# Shaping a minibinder's interface with a DUF3846 protein

The target is a DUF3846 domain-containing protein from Rathayibacter.

Target sequence: MDAIRITSDEFETVSIADPGEDAHVTELQAAIGCHWFDVIRCEHGIDLWVDDEGMINGSPVNRPATFLANLLGYPSPVYGSAVVLGGNADTGDTAPLTPEQEARVRDLLGIPAATETDAR

Starting minibinder sequence: RKATIWYNETNGPISYYIFAPGGPGFIRIVVPTKNGTFQAMIEIEDFEEQEDDEFLRKILKKWLELPENPTEEEIEEFIKEIEELVEEYEQ

Backbone model:
């Protein structure tokens, strides 16, 4: 599944194995750069996957991810790298970003659309 | 437009609140310092969250330009630049 990885100075589409696959956890850990990840559940089914210990281990504040999260109703800092995925808060299911969710993330952060024909 | 500015003993990273609980309409800037936290709130009239807005991207760009451990002068200049962006947005 495709996800958006946010660091303090880069935005990158990354490919993560589906949640049911053995490689999912390992690939998500590698994309974040952590041993233990956690999820920040934002509005519109947009989830940020982050280092569970990022605040404790001295990871820097991720200003773009914090900006995104604040605009989506999470009023606290985000530390370290973040991987943005879709999700269902009631079931806990992880999903790819929908086209609408991806467009919202890209628009709020000022990232060019994956295609220039994606109108909004 | 003038920011409402105060200083307190709350430590925390810089964050932006385009929306407050129950009502959008201001940017909250929180800058941790060695001896406490500098805060400012800048009111924004008629702001619409759902719009494709260069204003939000300009705010983020200015925040990214602020040093990690800014001096008081750097914080004051940052706040002034955000106020200018808000004025430009509002006309």
């Amino acid at each position: 599944m495709d996800a958006i990885r946010i660091t303090s100075d880069e935005f990158e589409t990354v490919s993560i194995a589906d949640p049911g696959e053995d490689a999912h956890v390992t690939e998500l850990q590698a994309a974040i750069g952590c041993h233990w990840f956690d999820v920040i559940r934002c509005e519109h089914g947009i989830d940020l996957w982050v280092d569970d210990e990022g605040m404790i281990n001295g990871s820097p504040v991720n200003r773009p991810a914090t900006f995104l999260a604040n605009l989506l109703g999470y009023p606290s800092p985000v530390y370290g790298s973040a991987v943005v995925l879709g999700g269902n808060a009631d079931t806990g299911d992880t999903a790819p970003l929908t086209p609408e969710q991806e467009a919202r993330v890209r628009d709020l952060l000022g990232i060019p659309a994956a295609t220039e024909t994606d109108a909004r | 437009r003038k920011a409402t500015i105060w200083y307190n003993e709350t430590n925390g990273p810089i964050s932006y609140y385009i929306f407050a609980p129950g009502g959008p309409g201001f940017i909250r800037i929180v800058v941790p310092t060695k001896n406490g936290t500098f805060q400012a709130m800048i009111e924004i009239e008629d702001f619409e969250e759902q719009e494709d807005d260069e204003f939000l991207r300009k705010i983020l760009k200015k925040w990214l330009e602020l040093p990690e451990n800014p001096t008081e002068e750097e914080i004051e200049e940052f706040i002034k630049e955000i106020e200018e962006l808000v004025e430009e947005y509002e006309q």

All the structures and binding outcomes here are computed predictions, and none has been measured.

## The loop around binder position 13 and the first helix

Round 1 makes the binder mutation P13→Y, and the modelled interaction gets weaker than in the starting design. This loop proline only brushes target Y79, and with tyrosine in its place the binder cannot be placed reliably on the target. Proline restricts the backbone, so it may matter more for the loop's shape than for that light contact. The start remains the running best.

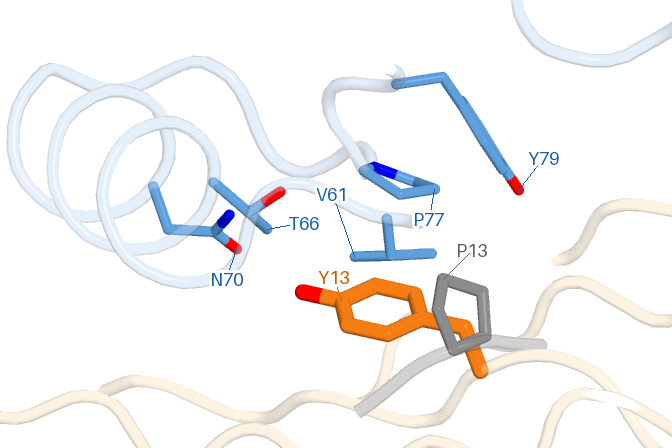
P13→Y near target V61, P77 and Y79, with the old side chain in gray, the new one in orange and target residues in blue. Only one of the repeated predictions is pictured each time, with dashes for its possible hydrogen bonds; the text goes by what most predictions agree on, which may be fewer bonds.

Round 2 combines Y16→N + L56→F + R57→G and weakens the modelled interaction. Binder Y16, in a loop, has no consistent partner. In the first helix, however, L56 rests against target L71, while R57 hydrogen-bonds to the backbone of target D107 and lies against G110. The variant has no dependable binding position. Phenylalanine may fit the leucine's space poorly, and glycine removes a side chain while tending to loosen helices, but these effects cannot be separated.

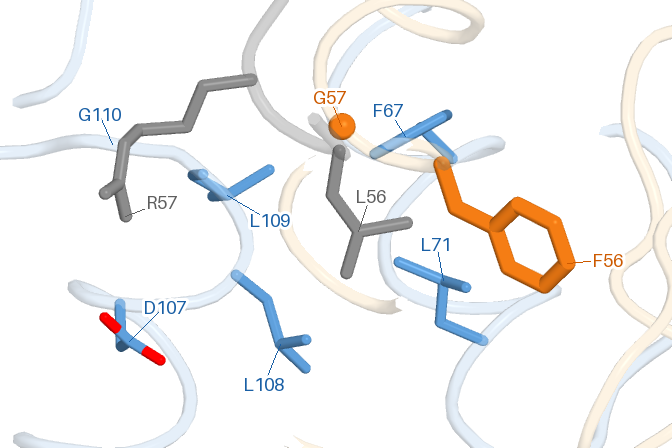
L56→F and R57→G, laid onto the earlier pose near target L71, D107 and G110.

With D52→Q + L60→F + L64→S in round 3, the modelled interaction is again weaker. All three sit in the binder's first helix. D52 makes no lasting contact, but L60 meets target F67 and L109, and L64 meets target R63 and P64. The variant's placement is uncertain. Enlarging one leucine and making the other small and polar could spoil this largely nonpolar fit, though no single mutation can be blamed.

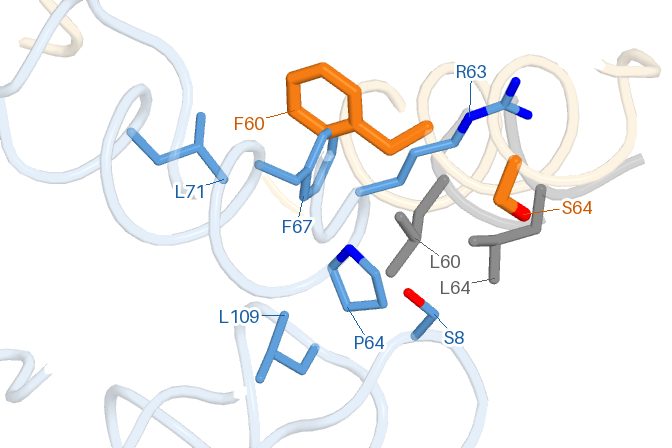
L60→F and L64→S, overlaid on the earlier pose beside target R63, P64, F67 and L109.

Round 4 tries S15→A alone, which gives a weaker modelled interaction. The mutation removes just a hydroxyl group from a loop residue with no regular target partner, yet the prediction no longer settles on a binding arrangement. The contacts do not explain this result.

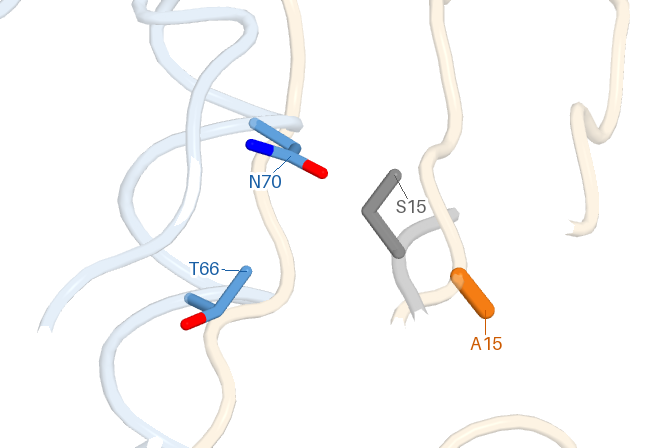
S15→A, laid onto the earlier pose with target T66 and N70.

In round 5, P13→A also leaves the modelled interaction weaker. The proline grazes target Y79, and the alanine variant has no trustworthy placement. Since a large replacement and a small one both fare worse, crowding is an unlikely common cause, and losing proline's backbone constraint fits both better. The running best is still the start.

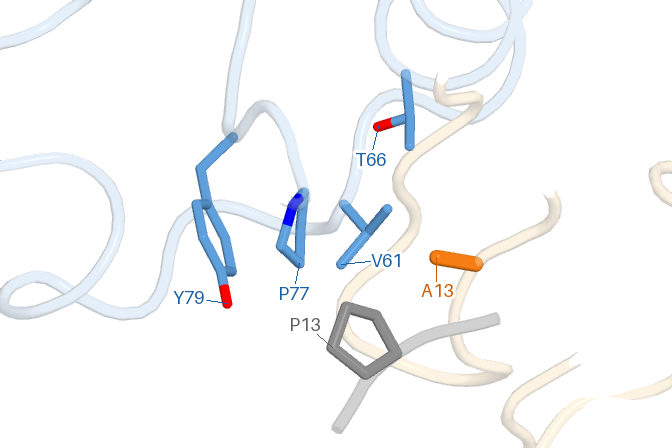
P13→A, overlaid on the earlier pose near target V61, T66, P77 and Y79.

## Binder position 50 and the nearby target surface

Round 6 introduces Q50→W, and the modelled interaction gets stronger. Glutamine at this position in the first helix has no stable contact. Tryptophan lies against target H44, I46, L72, R104 and L108, and a backbone hydrogen bond links it to target R104. Nearby, binder D53 gains a salt bridge to that arginine, and binder L56 reaches target L108. The broad indole ring probably helps by covering a partly hydrophobic patch that glutamine leaves unused. This variant becomes the running best.

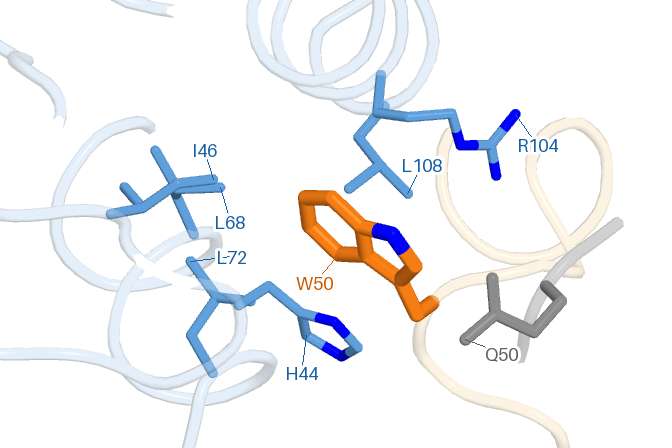
Q50→W among target H44, I46, L72, R104 and L108.

Round 7 applies Y16→S + I18→V + W50→Q, and the modelled interaction becomes much stronger. Beforehand, binder loop residue Y16 skims target V61, T66 and P77, and I18 skims target N70. Neither smaller replacement keeps a regular contact, and position 50 gives up all of the tryptophan's interactions.

The binder also shifts on the target. Its P24 now meets target E43, and its G25 and F26 form backbone-to-backbone hydrogen bonds with target L71. The contacts that binder D53 and L56 gained in round 6 disappear, as does the bond from binder R57 to target D107. This new running best differs from the start only by Y16→S + I18→V, so that pair accounts for the advance over the start, perhaps by letting the binder settle into a better position. Their separate contributions are unknown.

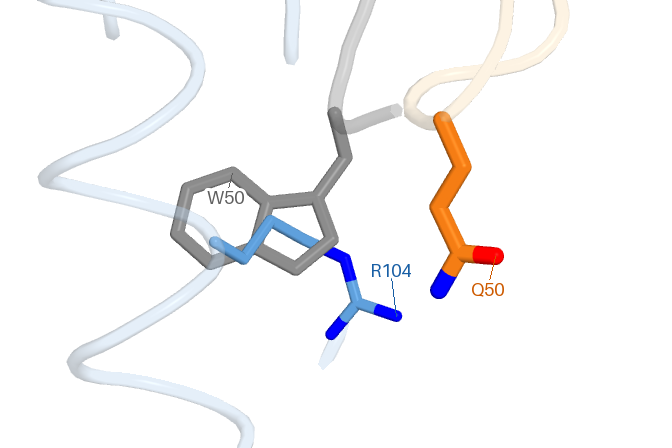
W50→Q beside target R104, with the old binder laid onto the new pose.

G23→V + Q50→M + E68→D, in round 8, makes the modelled interaction much weaker. In the running best, loop residue G23 lightly touches target E43, N70 and G73, Q50 has no fixed partner, and loop residue E68 just reaches target R63. The variant cannot be positioned with confidence. Valine may resist a backbone shape that glycine allows, and aspartate has less reach than glutamate, but neither explanation is tested alone.

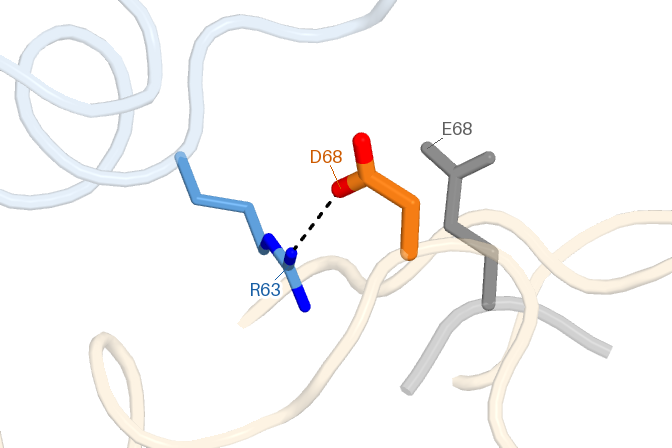
E68→D next to target R63.

## The helix face at target F67 and the flanking loops and strand

Round 9 tests W63→D by itself, and the modelled interaction weakens sharply. Binder W63, in the first helix, nestles against target R63, T66 and F67 and makes a backbone hydrogen bond to that arginine. With aspartate, no reliable complex emerges. An acid might seem a good match for a nearby arginine, but the result suggests that this site depends on a large surface that can be buried.

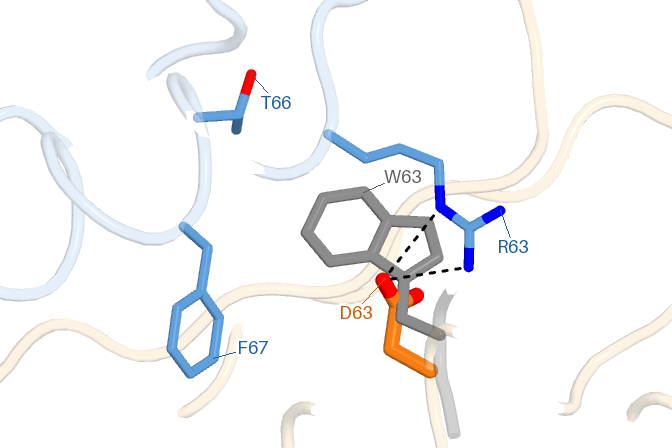
W63→D facing target R63, T66 and F67.

Round 10 brings A20→D + I27→L + E49→D and a weaker modelled interaction. Binder loop position 20 loses its contact with target P75. In the second strand, I27 touches target F67 and L71, whereas leucine keeps only F67. Loop residue E49 lies against target H44 and hydrogen-bonds to it, despite sitting near the like charge of target E43, while the shorter aspartate holds no contact.

Elsewhere, binder P21 picks up target P75 and binder V30 picks up target V61 and P77, but the round 7 contacts of binder residues 24 to 26 vanish. The losses appear to outweigh the gains, and the round 7 design stays the running best.

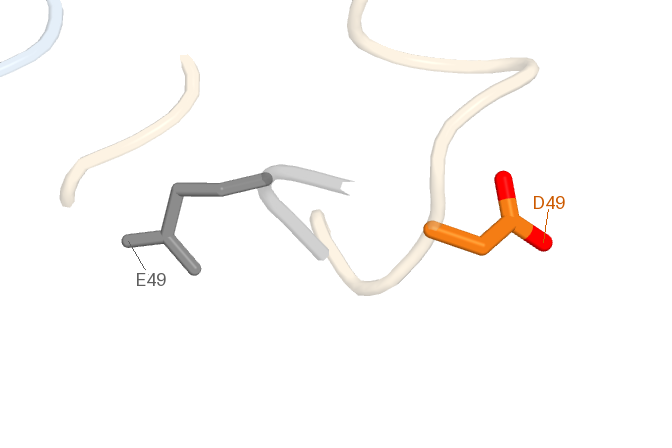
E49→D, with the old binder laid onto the new pose and no target residue close enough to draw.

In round 11, F47→Y + E49→D + W63→L leaves the modelled interaction far weaker. Binder loop residue F47 normally sits against target L71, E49 bonds to target H44, and W63 covers target R63, T66 and F67. The variant's placement is too uncertain to reveal new contacts. Tyrosine adds a polar group at a nonpolar contact, aspartate shortens the acid, and leucine offers less surface than tryptophan. Any of these could contribute.

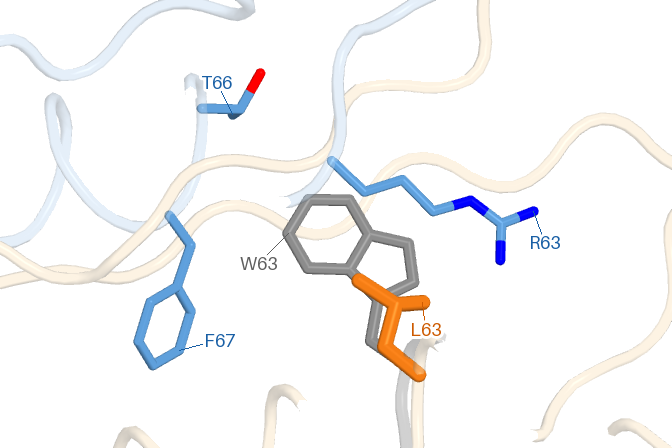
W63→L, overlaid on the earlier pose with target R63, T66 and F67.

Round 12 changes the first helix with Q50→Y + I59→W + W63→E, greatly weakening the modelled interaction. Binder Q50 has no persistent contact to lose, but I59 and W63 both lean on target F67. The variant finds no convincing binding position. An acid in place of W63 echoes round 9 and could be enough, although extra bulk at position 59 may also interfere.

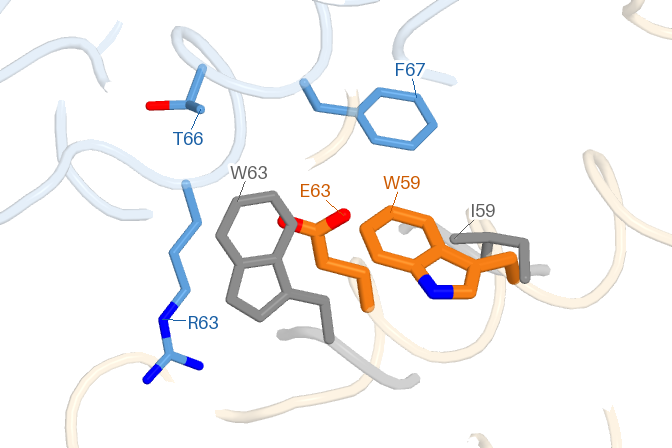
I59→W and W63→E, laid onto the earlier pose near target R63, T66 and F67.

After Y17→S in round 13, the modelled interaction is about the same. This loop tyrosine contacts target P75 in the starting design, but it has no steady partner in the running best, and neither does serine. That probably explains why the ring is dispensable in this pose. The mutation is not carried forward.

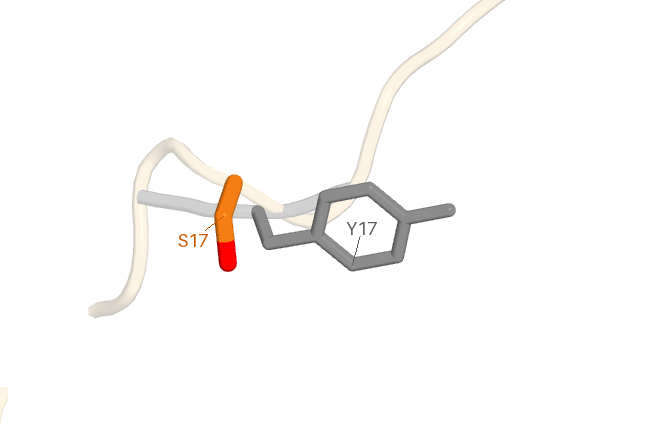
Y17→S, with no target residue near enough to be shown.

Round 14 makes the single mutation L60→D, and the modelled interaction gets much weaker. From the first helix, binder L60 presses against target F67 and L109, and the aspartate variant cannot be placed dependably. Burying a charge between those hydrophobic side chains would strip away its water without offering a polar partner, which is the likely cost.

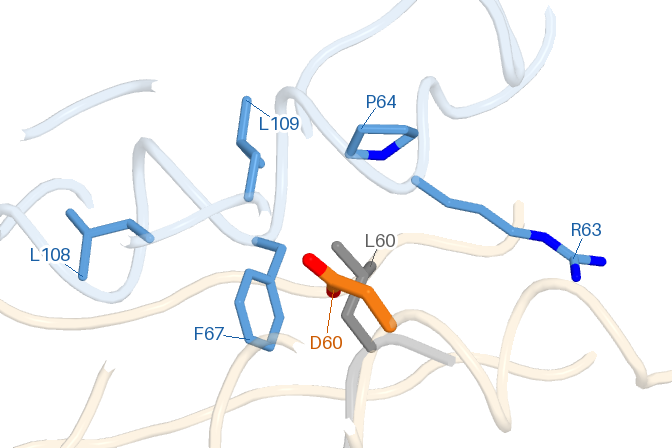
L60→D, overlaid on the earlier pose among target R63, P64, F67, L108 and L109.

## The second strand and its neighbours at the interface

Round 15 joins R28→Y + E49→W + W63→D, giving a far weaker modelled interaction. In the running best, strand residue R28 makes a backbone hydrogen bond to target N70 and touches target P77. Binder E49 engages target H44, and W63 occupies its patch beside target F67. No clear binding arrangement remains. Because W63→D is highly damaging alone, this round says little about the other two mutations.

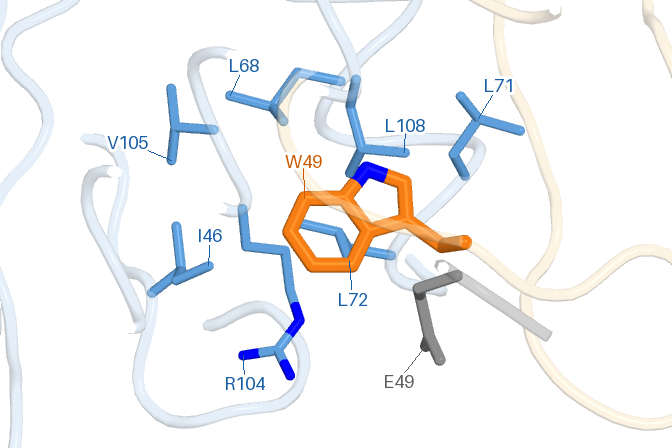
E49→W, laid onto the earlier pose near target I46, L71, L72, R104 and L108.

Round 16 combines R28→L + D53→K + E77→K, and the modelled interaction gets stronger. Binder L28 keeps the backbone hydrogen bond to target N70 and now lies against target N70, P75 and S76 instead of P77. In the first helix, D53 only grazes target D107, whereas K53 rests against it and forms a salt bridge. Binder position 77, in the second helix, has no consistent target contact before or after.

Binder I14 also gains contacts with target V61 and Y79, including a backbone hydrogen bond to the latter, while the round 7 contacts of binder residues 24 to 26 are lost. Turning a like-charge pair into an attractive one plausibly helps, as may the leucine's fit, but neither is isolated. The variant becomes the running best.

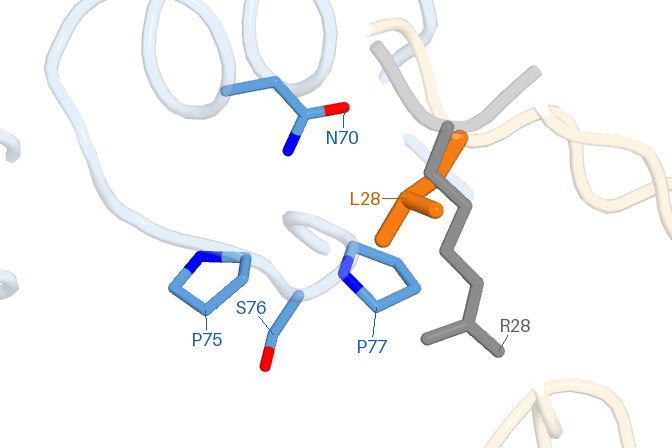
R28→L alongside target N70, P75, S76 and P77.

## The whole interface

The best design overall is that of round 16, carrying Y16→S + I18→V + R28→L + D53→K + E77→K. Its modelled interaction is much stronger than the start's, and its interface is predicted with confidence.

Final sequence: RKATIWYNETNGPISSYVFAPGGPGFILIVVPTKNGTFQAMIEIEDFEEQEDKEFLRKILKKWLELPENPTEEEIEKFIKEIEELVEEYEQ

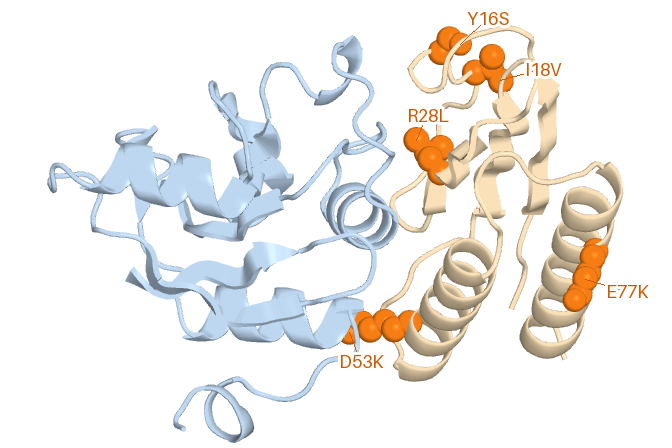
The final complex, with the target in pale blue, the binder in pale orange and the side chains that differ from the start as orange spheres.

The predictions favor a hydrophobic helix face, made of binder L56, L60, W63 and L64, over target R63, P64, T66, F67 and L71. The clearest evidence supports a nonpolar side chain at binder position 60 and a large aromatic at 63. Binder F47 extends this surface to target L108. At its edge, the favored design uses polar and positive side chains, Q50, K53 and R57, to engage target D107.

Beside the helix, nonpolar strand residues F26, I27, L28 and V30 cover target V61, F67, N70, L71 and P75, with a backbone hydrogen bond from binder L28 to target N70. Binder I14 reaches target Y79, and binder Y17 now contacts target P75, S76 and P77, so its tolerance of serine may not carry over. In that loop, the predictions favor the smaller S16 and V18 as a pair and, at least in the starting design, keeping P13 and S15.

Above all, the predictions argue against acidic side chains at binder positions 60 and 63. More tentatively, since these changes appear only in combinations, they disfavor bulkier rings at 56, 59 and 60, a shorter acid at 49, and a small polar residue at 64.